Side-chain recognition between a minibinder and a C39 peptidase

The target is a bacteriocin-processing C39 peptidase from Thiotrichales, possibly one domain of it: MHRMLLVIFYLVLALPLSGQSEEIVFSSRTVSGVLHIESWKALRDKGVVKQDLDYSCGAASIATLLTEYYRRPTTEEEVLKLLAKGGSRASFADMQRILPQLGFKGFGLATSWEQLVSLKLPVVVYVRHRKEDHFTVLRGISDTHVSLADPSLGNRILTRQQFKDIWETRDEPGLEGKMLAVLPLGKKKKPVDKGFFAKPQPPVLPLKLLTQRRPSSPP

The starting binder has 65 residues: DDDEFDEFLEELVKAFEKFERLMKRAKKNGEASAFLANRAFDRSIKKLNKKYDKIEEREEEEEEE

Predicted complex (target, then binder):
């Protein structure tokens, strides 16, 4: 009974494969795959407000900082409404404009890597990858690695060089990258989540990632 | 503790506000002023970080005892 249902489930979904429905019996793979994907997604997205729209990465980044670090629950939608950009990507100037309405003050600055490494709080950073502008949350930094709470990709760890390749978008020495510091106005009563901002550990490849990768999807 | 961290954040706001003011003035006064503003910010952050690191050291010692 229980095994037959799993077999039927497999057969329904996979298969214009060459008429070999029996080779598609992968009840343990299907069940295991689903569990690993959901567990991996939960770890990937822990402490991250994911963006719902292509242009909403700035709003999601602000919502992540306010919700997860400052413990002031804030949704991406609330931030988008304040930004009022009508489908355009927000700038750091736009974010600075609306942050006081949320009880914060923003400081959009160009800095060096050495200045960024010295900070003791998470910040929003501007990055460019393959000519695409993006905002993401720096939630950890060391001399060798950067930890991001990315609105699109979830939690990511980059080497220093991988991060500098996308973050150092300016040609001015000592001011190669852009960031937004978000700091509370007035005295706050709720403590920050200090665990949100932590030095990155070198990644350990999860066994699930090594064993559960689907073959490349057809284009 | 939380009160000391809140004071750190307040001092950090002041450091960022000062840097913002100095960089606005440096746009009018040229590159040497921008360089000096950057160095003043670095000194402020380094000093604040030393105070923060001492607070963390005390808290770690108290937890171990």
């Amino acid at each position: 009974m229980h095994r037959m249902l799993l077999v039927i489930f497999y057969l329904v979904l996979a298969l214009p494969l060459s008429g070999q429905s029996e080779e598609i019996v992968f009840s343990s793979r299907t069940v295991s795959g689903v569990l690993h994907i959901e567990s991996w997604k939960a770890l990937r997205d822990k402490g991250v407000v994911k963006q719902d729209l292509d242009y909403s990465c700035g709003a999601a980044s602000i919502a992540t900082l306010l919700t997860e670090y400052y413990r002031r629950p804030t949704t991406e939608e609330e931030v988008l409404k304040l930004l009022a950009k009508g489908g355009s990507r927000a700038s750091f100037a736009d974010m600075q404009r609306i942050l006081p309405q949320l009880g914060f003050k923003g400081f959009g600055l160009a800095t060096s890597w050495e200045q960024l490494v010295s900070l003791k709080l998470p910040v929003v950073v501007y990055v460019r990858h393959r000519k695409e502008d993006h905002f993401t949350v720096l939630r950890g930094i060391s001399d060798t690695h950067v930890s991001l709470a990315d609105p699109s990709l979830g939690n990511r760890i980059l080497t220093r060089q991988q991060f500098k390749d996308i973050w150092e978008t300016r040609d001015e020495p000592g001011l190669e990258g852009k960031m937004l510091a978000v700091l509370p106005l007035g005295k706050k009563k709720k403590p920050v989540d200090k665990g949100f901002f932590a030095k990155p550990q070198p990644p350990v490849l999860p066994l699930k990632l090594l064993t559960q990768r689907r073959p490349s999807s057809p284009p | 503790d939380d009160d000391e961290f809140d004071e750190f954040l307040e001092e950090l706001v002041k450091a960022f506000e000062k840097f913002e003011r100095l960089m606005k003035r440096a746009k009018k006064n040229g590159e040497a002023s921008a360089f000096l503003a950057n160095r003043a910010f670095d000194r402020s952050i380094k000093k604040l970080n030393k105070k923060y690191d001492k607070i963390e050291e005390r808290e770690e010692e108290e937890e171990e005892e």

The site combines a nonpolar strand surface (target F107, L109, M179, A181 and L183) with a neighbouring stretch from Q115 to L121. Target lysines K105, K120 and K194 border it. Binder helix 1 lies across the strands, while helix 2 meets Q115, S118 and K120. All structures and binding effects described here are computed, not observed in experiments. Each variant alters the template, the best binder so far, which is initially the starting sequence.

1. Against the template, D1S with N38Q is predicted to give a better binder. Position 1 makes no lasting target contact in either form. Binder N38 hydrogen-bonds to target Q115, whereas the longer Q38 rests against L175. That added reach is the likelier cause, although the substitutions are not tested apart. Both enter the template.

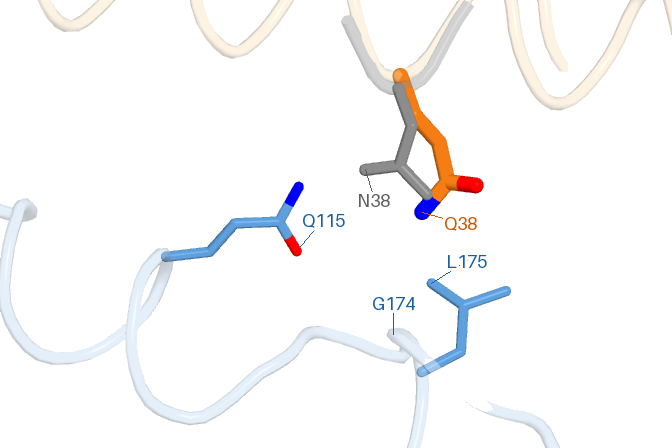
N38Q beside target Q115, G174 and L175, with the old side chain gray, the new one orange and target residues blue. Only one of the repeated predictions is pictured each time, with dashes for its possible hydrogen bonds; a bond that most other predictions lack is treated as absent in the text.

2. What E10A with F16K produces in the model is much weaker binding. No reliable pose emerges. Binder E10 only grazes target K187, but F16 sits among F107, L109, L119, M179, A181 and L183. Placing a charge in such nonpolar surroundings probably costs too much lost hydration. The template stands.

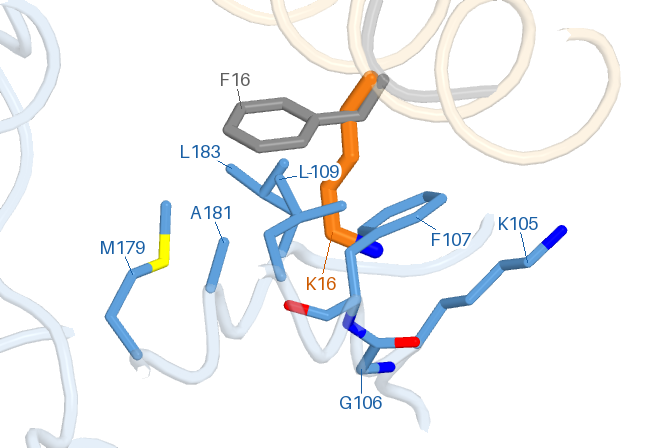
F16K laid onto the earlier pose, near target F107, L109, M179, A181 and L183.

3. Predicted affinity for the F5L, Q38F variant goes down. Binder L5 keeps the contacts of F5 with target V192 and K194, but F38 scarcely reaches L175, and binder D42 loses its hydrogen bond to Q115. New contacts from binder E20 to K105 and F41 to L109 do not compensate. A rigid ring may fit position 38 poorly, though F5L could share the blame. Neither is kept.

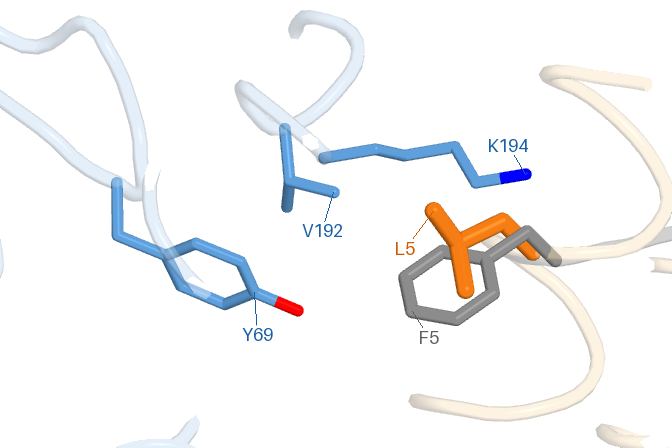
F5L with target Y69, V192 and K194.

4. F16M with F41T is predicted to leave the binder poorer than the template. Binder M16 retains target F107 and L109 but gives up L119, M179, A181 and L183. T41 lacks even the light touch of F41 on Q115, and binder I45 leaves S118 and L119. Salt bridges form to the bordering lysines, yet apparently cannot replace the lost packing. Both substitutions are dropped.

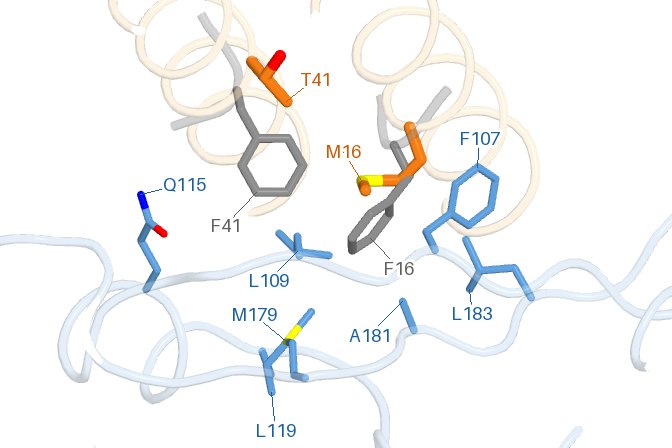
F16M and F41T among target F107, L109, Q115, M179 and L183.

5. What Y52D produces is far weaker predicted binding. In the template, binder Y52 hydrogen-bonds to target K194; D52 instead forms a salt bridge with K120. An exposed charge pair competes with water and may be worth less than the reach and broad surface of tyrosine. Y52 stays.

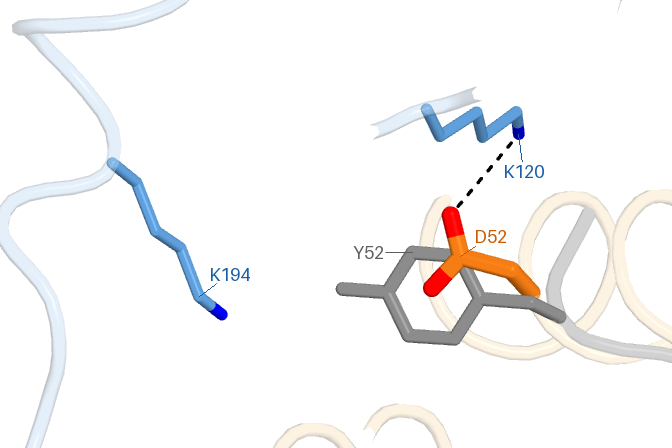
Y52D with target K120 and K194.

6. Computed affinity for the E10Q variant stays about the same. Where binder E10 brushes target K187, Q10 hydrogen-bonds to the backbone of P184 and G186 and lies against G186. Meanwhile binder L12 loses L121 and I45 loses S118, so gains and losses may cancel. The template is retained.

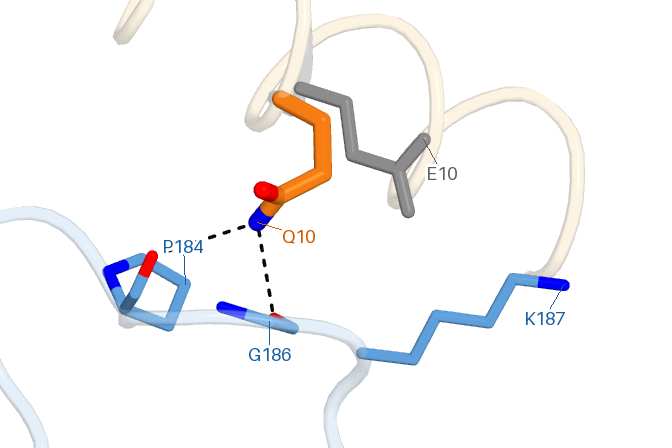
E10Q with target P184, G186 and K187.

7. Against the template, F19Y with I45E is expected to leave binding essentially unchanged. Binder F19 contacts target L109; Y19 instead lies against Q115, G174 and L175, hydrogen-bonding to Q115 and the G174 backbone. E45 hydrogen-bonds to S118 but lacks the contact of I45 with L119. The pose shifts, rearranging the packing of helix 1 and separating binder F16 from F107. The new polar bonds seem only to replace what is lost, and neither substitution is adopted.

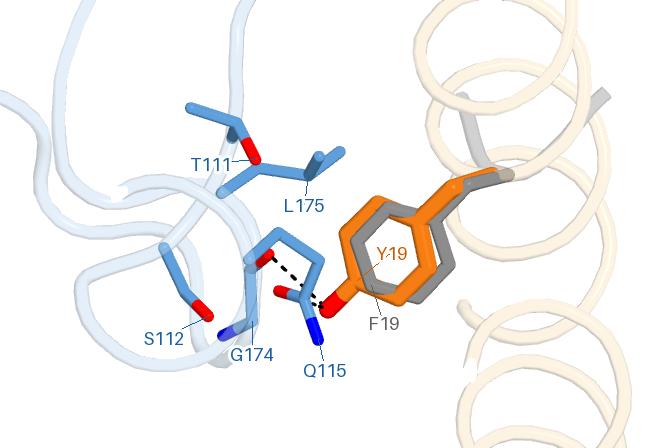
F19Y near target Q115, G174 and L175, with the old binder laid onto the new pose.

8. What V13I with F16K yields in the model is far weaker binding. Again the complex cannot be placed with confidence. Binder V13 contacts target L183, and isoleucine preserves its nonpolar character. The lysine, shared with variant 2, is therefore the stronger suspect. Both are discarded.

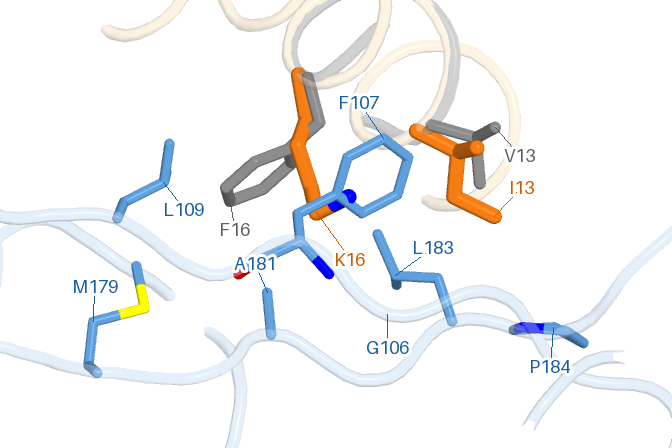
V13I and F16K laid onto the earlier pose, near target F107, L109, M179 and L183.

9. Predicted affinity for the E20N, F41V variant falls sharply. Binder N20 touches target F107 as E20 does, while V41 loses the marginal contact with Q115. Elsewhere, binder F16 parts from L119 and M179 and I45 from S118, despite new polar links to S118, K120 and K194. Both new residues favor helices less than those they replace, which may disturb the packing, but their effects cannot be separated. The template stands.

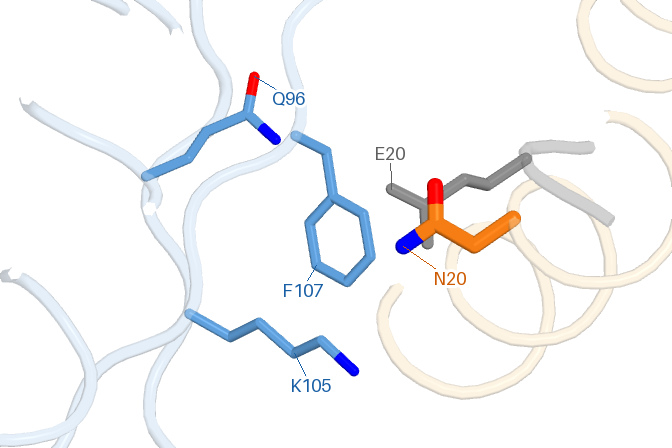
E20N with target Q96, K105 and F107.

10. Relative to the template, D53E is predicted to make a poorer binder. Both acids form a salt bridge with target K120, so the contacts do not explain the decline. D53 remains.

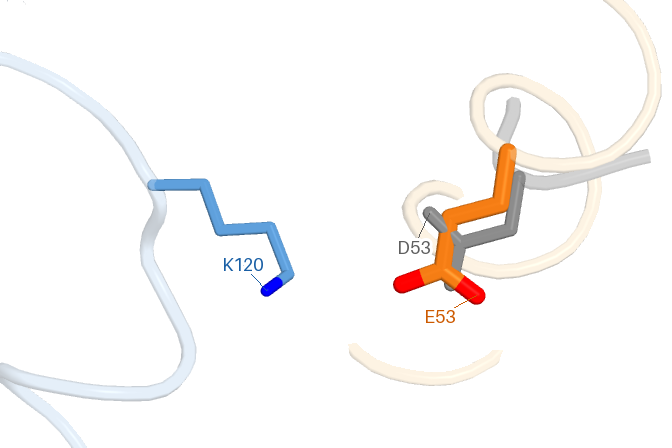
D53E with target K120.

11. What V13A with F16L produces is tighter predicted binding. Binder A13 still reaches target L183. L16 contacts only F107 and A181, a smaller footprint than that of F16, and binder I45 loses L119. The contacts alone do not account for the gain. Alanine and leucine both favor helices, and their smaller size may let helix 1 settle more comfortably on the strands. The pair enters the template, with the credit undivided.

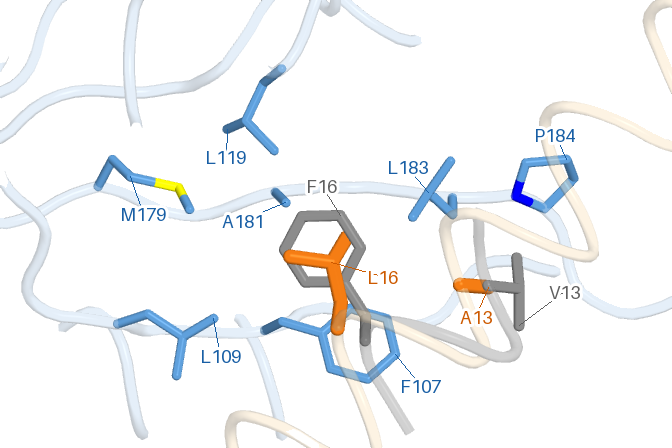
V13A and F16L against target F107, L109, A181 and L183.

12. Expected affinity for the E10Q, E63A variant holds roughly level. Binder E10 now has no persistent target contact, and Q10 merely skims K187. Position 63 engages the target in neither form. These charges appear to contribute little, and the template is unchanged.

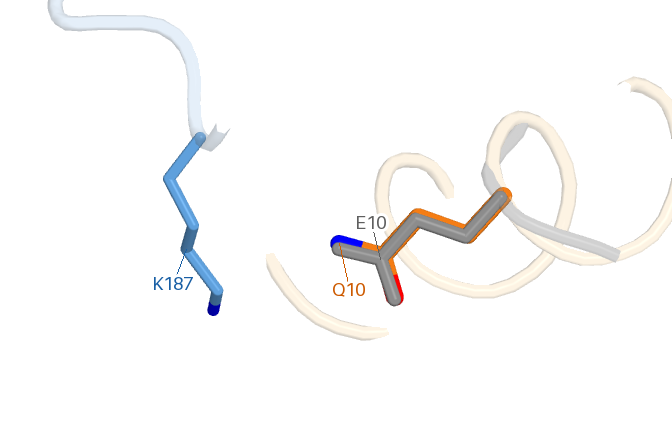
E10Q with target K187.

13. Against the template, L16W is predicted to give a far poorer binder. Binder W16 adds target M179 and L183 to the F107 and A181 contacts of leucine. Around it, however, binder A13 loses L183, and F19 and E20 lose L109, although E20 gains F107 and F41 gains L109. The large indole probably props its neighbours away from their preferred partners. L16 is kept.

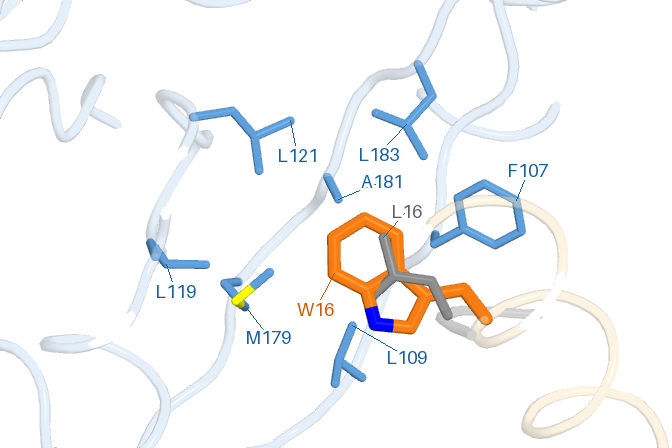
L16W among target F107, L109, M179, A181 and L183.

14. What L16N produces in the model is much weaker binding. No dependable pose is found. Asparagine is close to leucine in size, but its amide needs hydrogen-bond partners that the side chains of target F107 and A181 cannot supply. Position 16 thus seems to require nonpolar character as well as fit, and leucine stays.

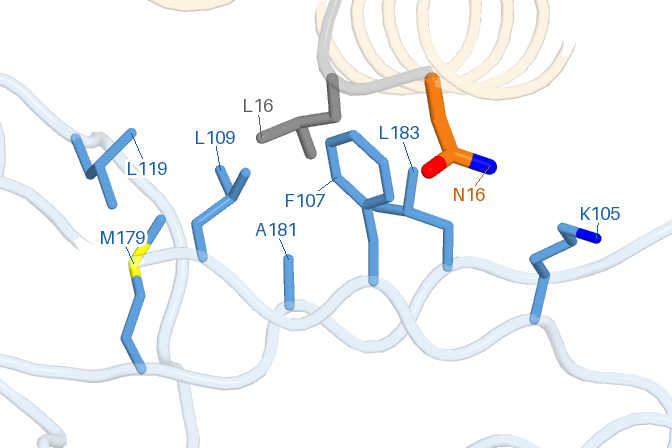
L16N near target F107, L109, A181 and L183.

15. Predicted affinity for the E10S, Q38E variant drops steeply. Position 10 remains free of stable contact, while binder E38 hardly meets target L175, against which Q38 rests. Binder M23 also loses L175, and E20 exchanges Q96 and L109 for F107; a new salt bridge from binder E59 to K194 does not offset this. A charge beside L175 is the likelier problem, though serine could also weaken helix 1. Neither is carried forward.

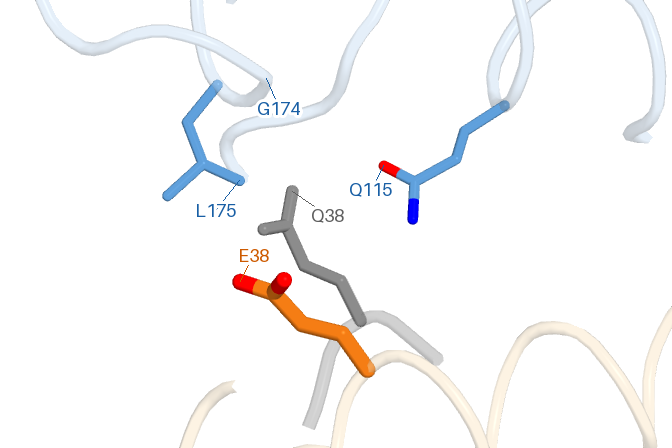
Q38E with target Q115, G174 and L175.

16. Compared with the template, I45L is predicted to make a better binder. Binder I45 touches only target S118, whereas L45 spans Q115, S118 and L119. Leucine branches farther from the backbone, which plausibly suits both the helix and this surface. Binder E59 gains a salt bridge with K194, while D53 loses its bridge to K120 and M23 its contact with L175. The substitution is adopted.

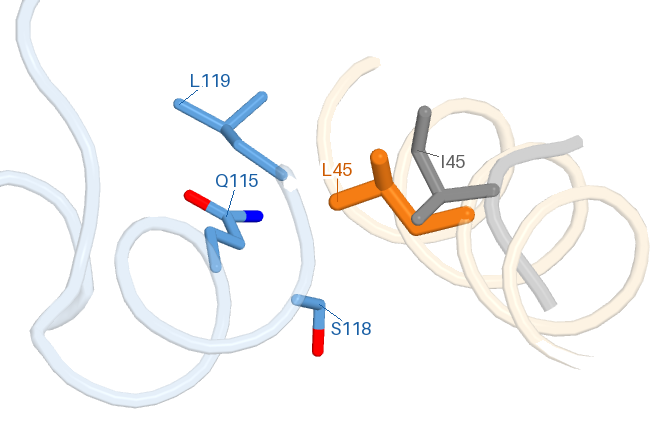
I45L with target Q115, S118 and L119.

The best design carries D1S, V13A, F16L, N38Q and I45L. Its interface is modelled with confidence, and it is predicted to bind far better than the starting binder.

Its sequence is: SDDEFDEFLEELAKALEKFERLMKRAKKNGEASAFLAQRAFDRSLKKLNKKYDKIEEREEEEEEE

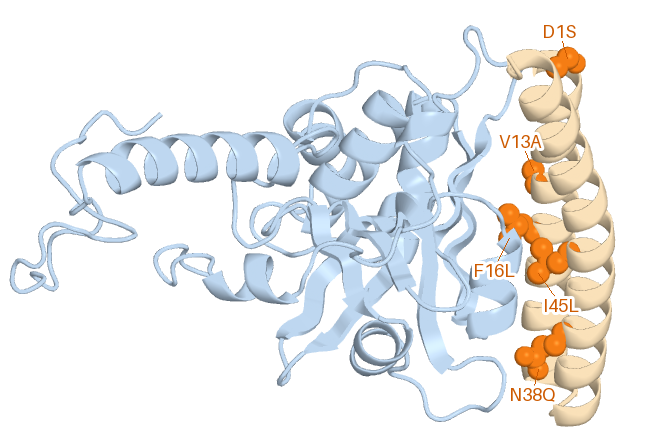
The whole final complex, with the target pale blue, the binder pale orange and side chains that differ from the start as orange spheres.

For this target, the predictions favor a nonpolar helix face of moderate bulk. Binder position 16 is central, and does best as leucine against target F107 and A181, paired with alanine at 13 against L183. Binder L9, L12 and F19 extend this face to L183, L121 and L109. On helix 2, the predictions favor neutral glutamine at 38 beside target G174 and L175, leucine at 45 across Q115, S118 and L119, and tyrosine rather than aspartate at 52 near K120. Binder D42 and N49 supply hydrogen bonds to Q115 and the S118 backbone, while D6, E17 and E59 pair with target K188, K105 and K194.

The predictions disfavor polar, charged or oversized side chains at 16, and glutamate in place of aspartate at 53. Less certainly, since these come only in paired substitutions, they disfavor an acid or a ring at 38 and small branched residues in place of F41. Throughout, they tend to reward well-fitted packing over additional salt bridges at the rim.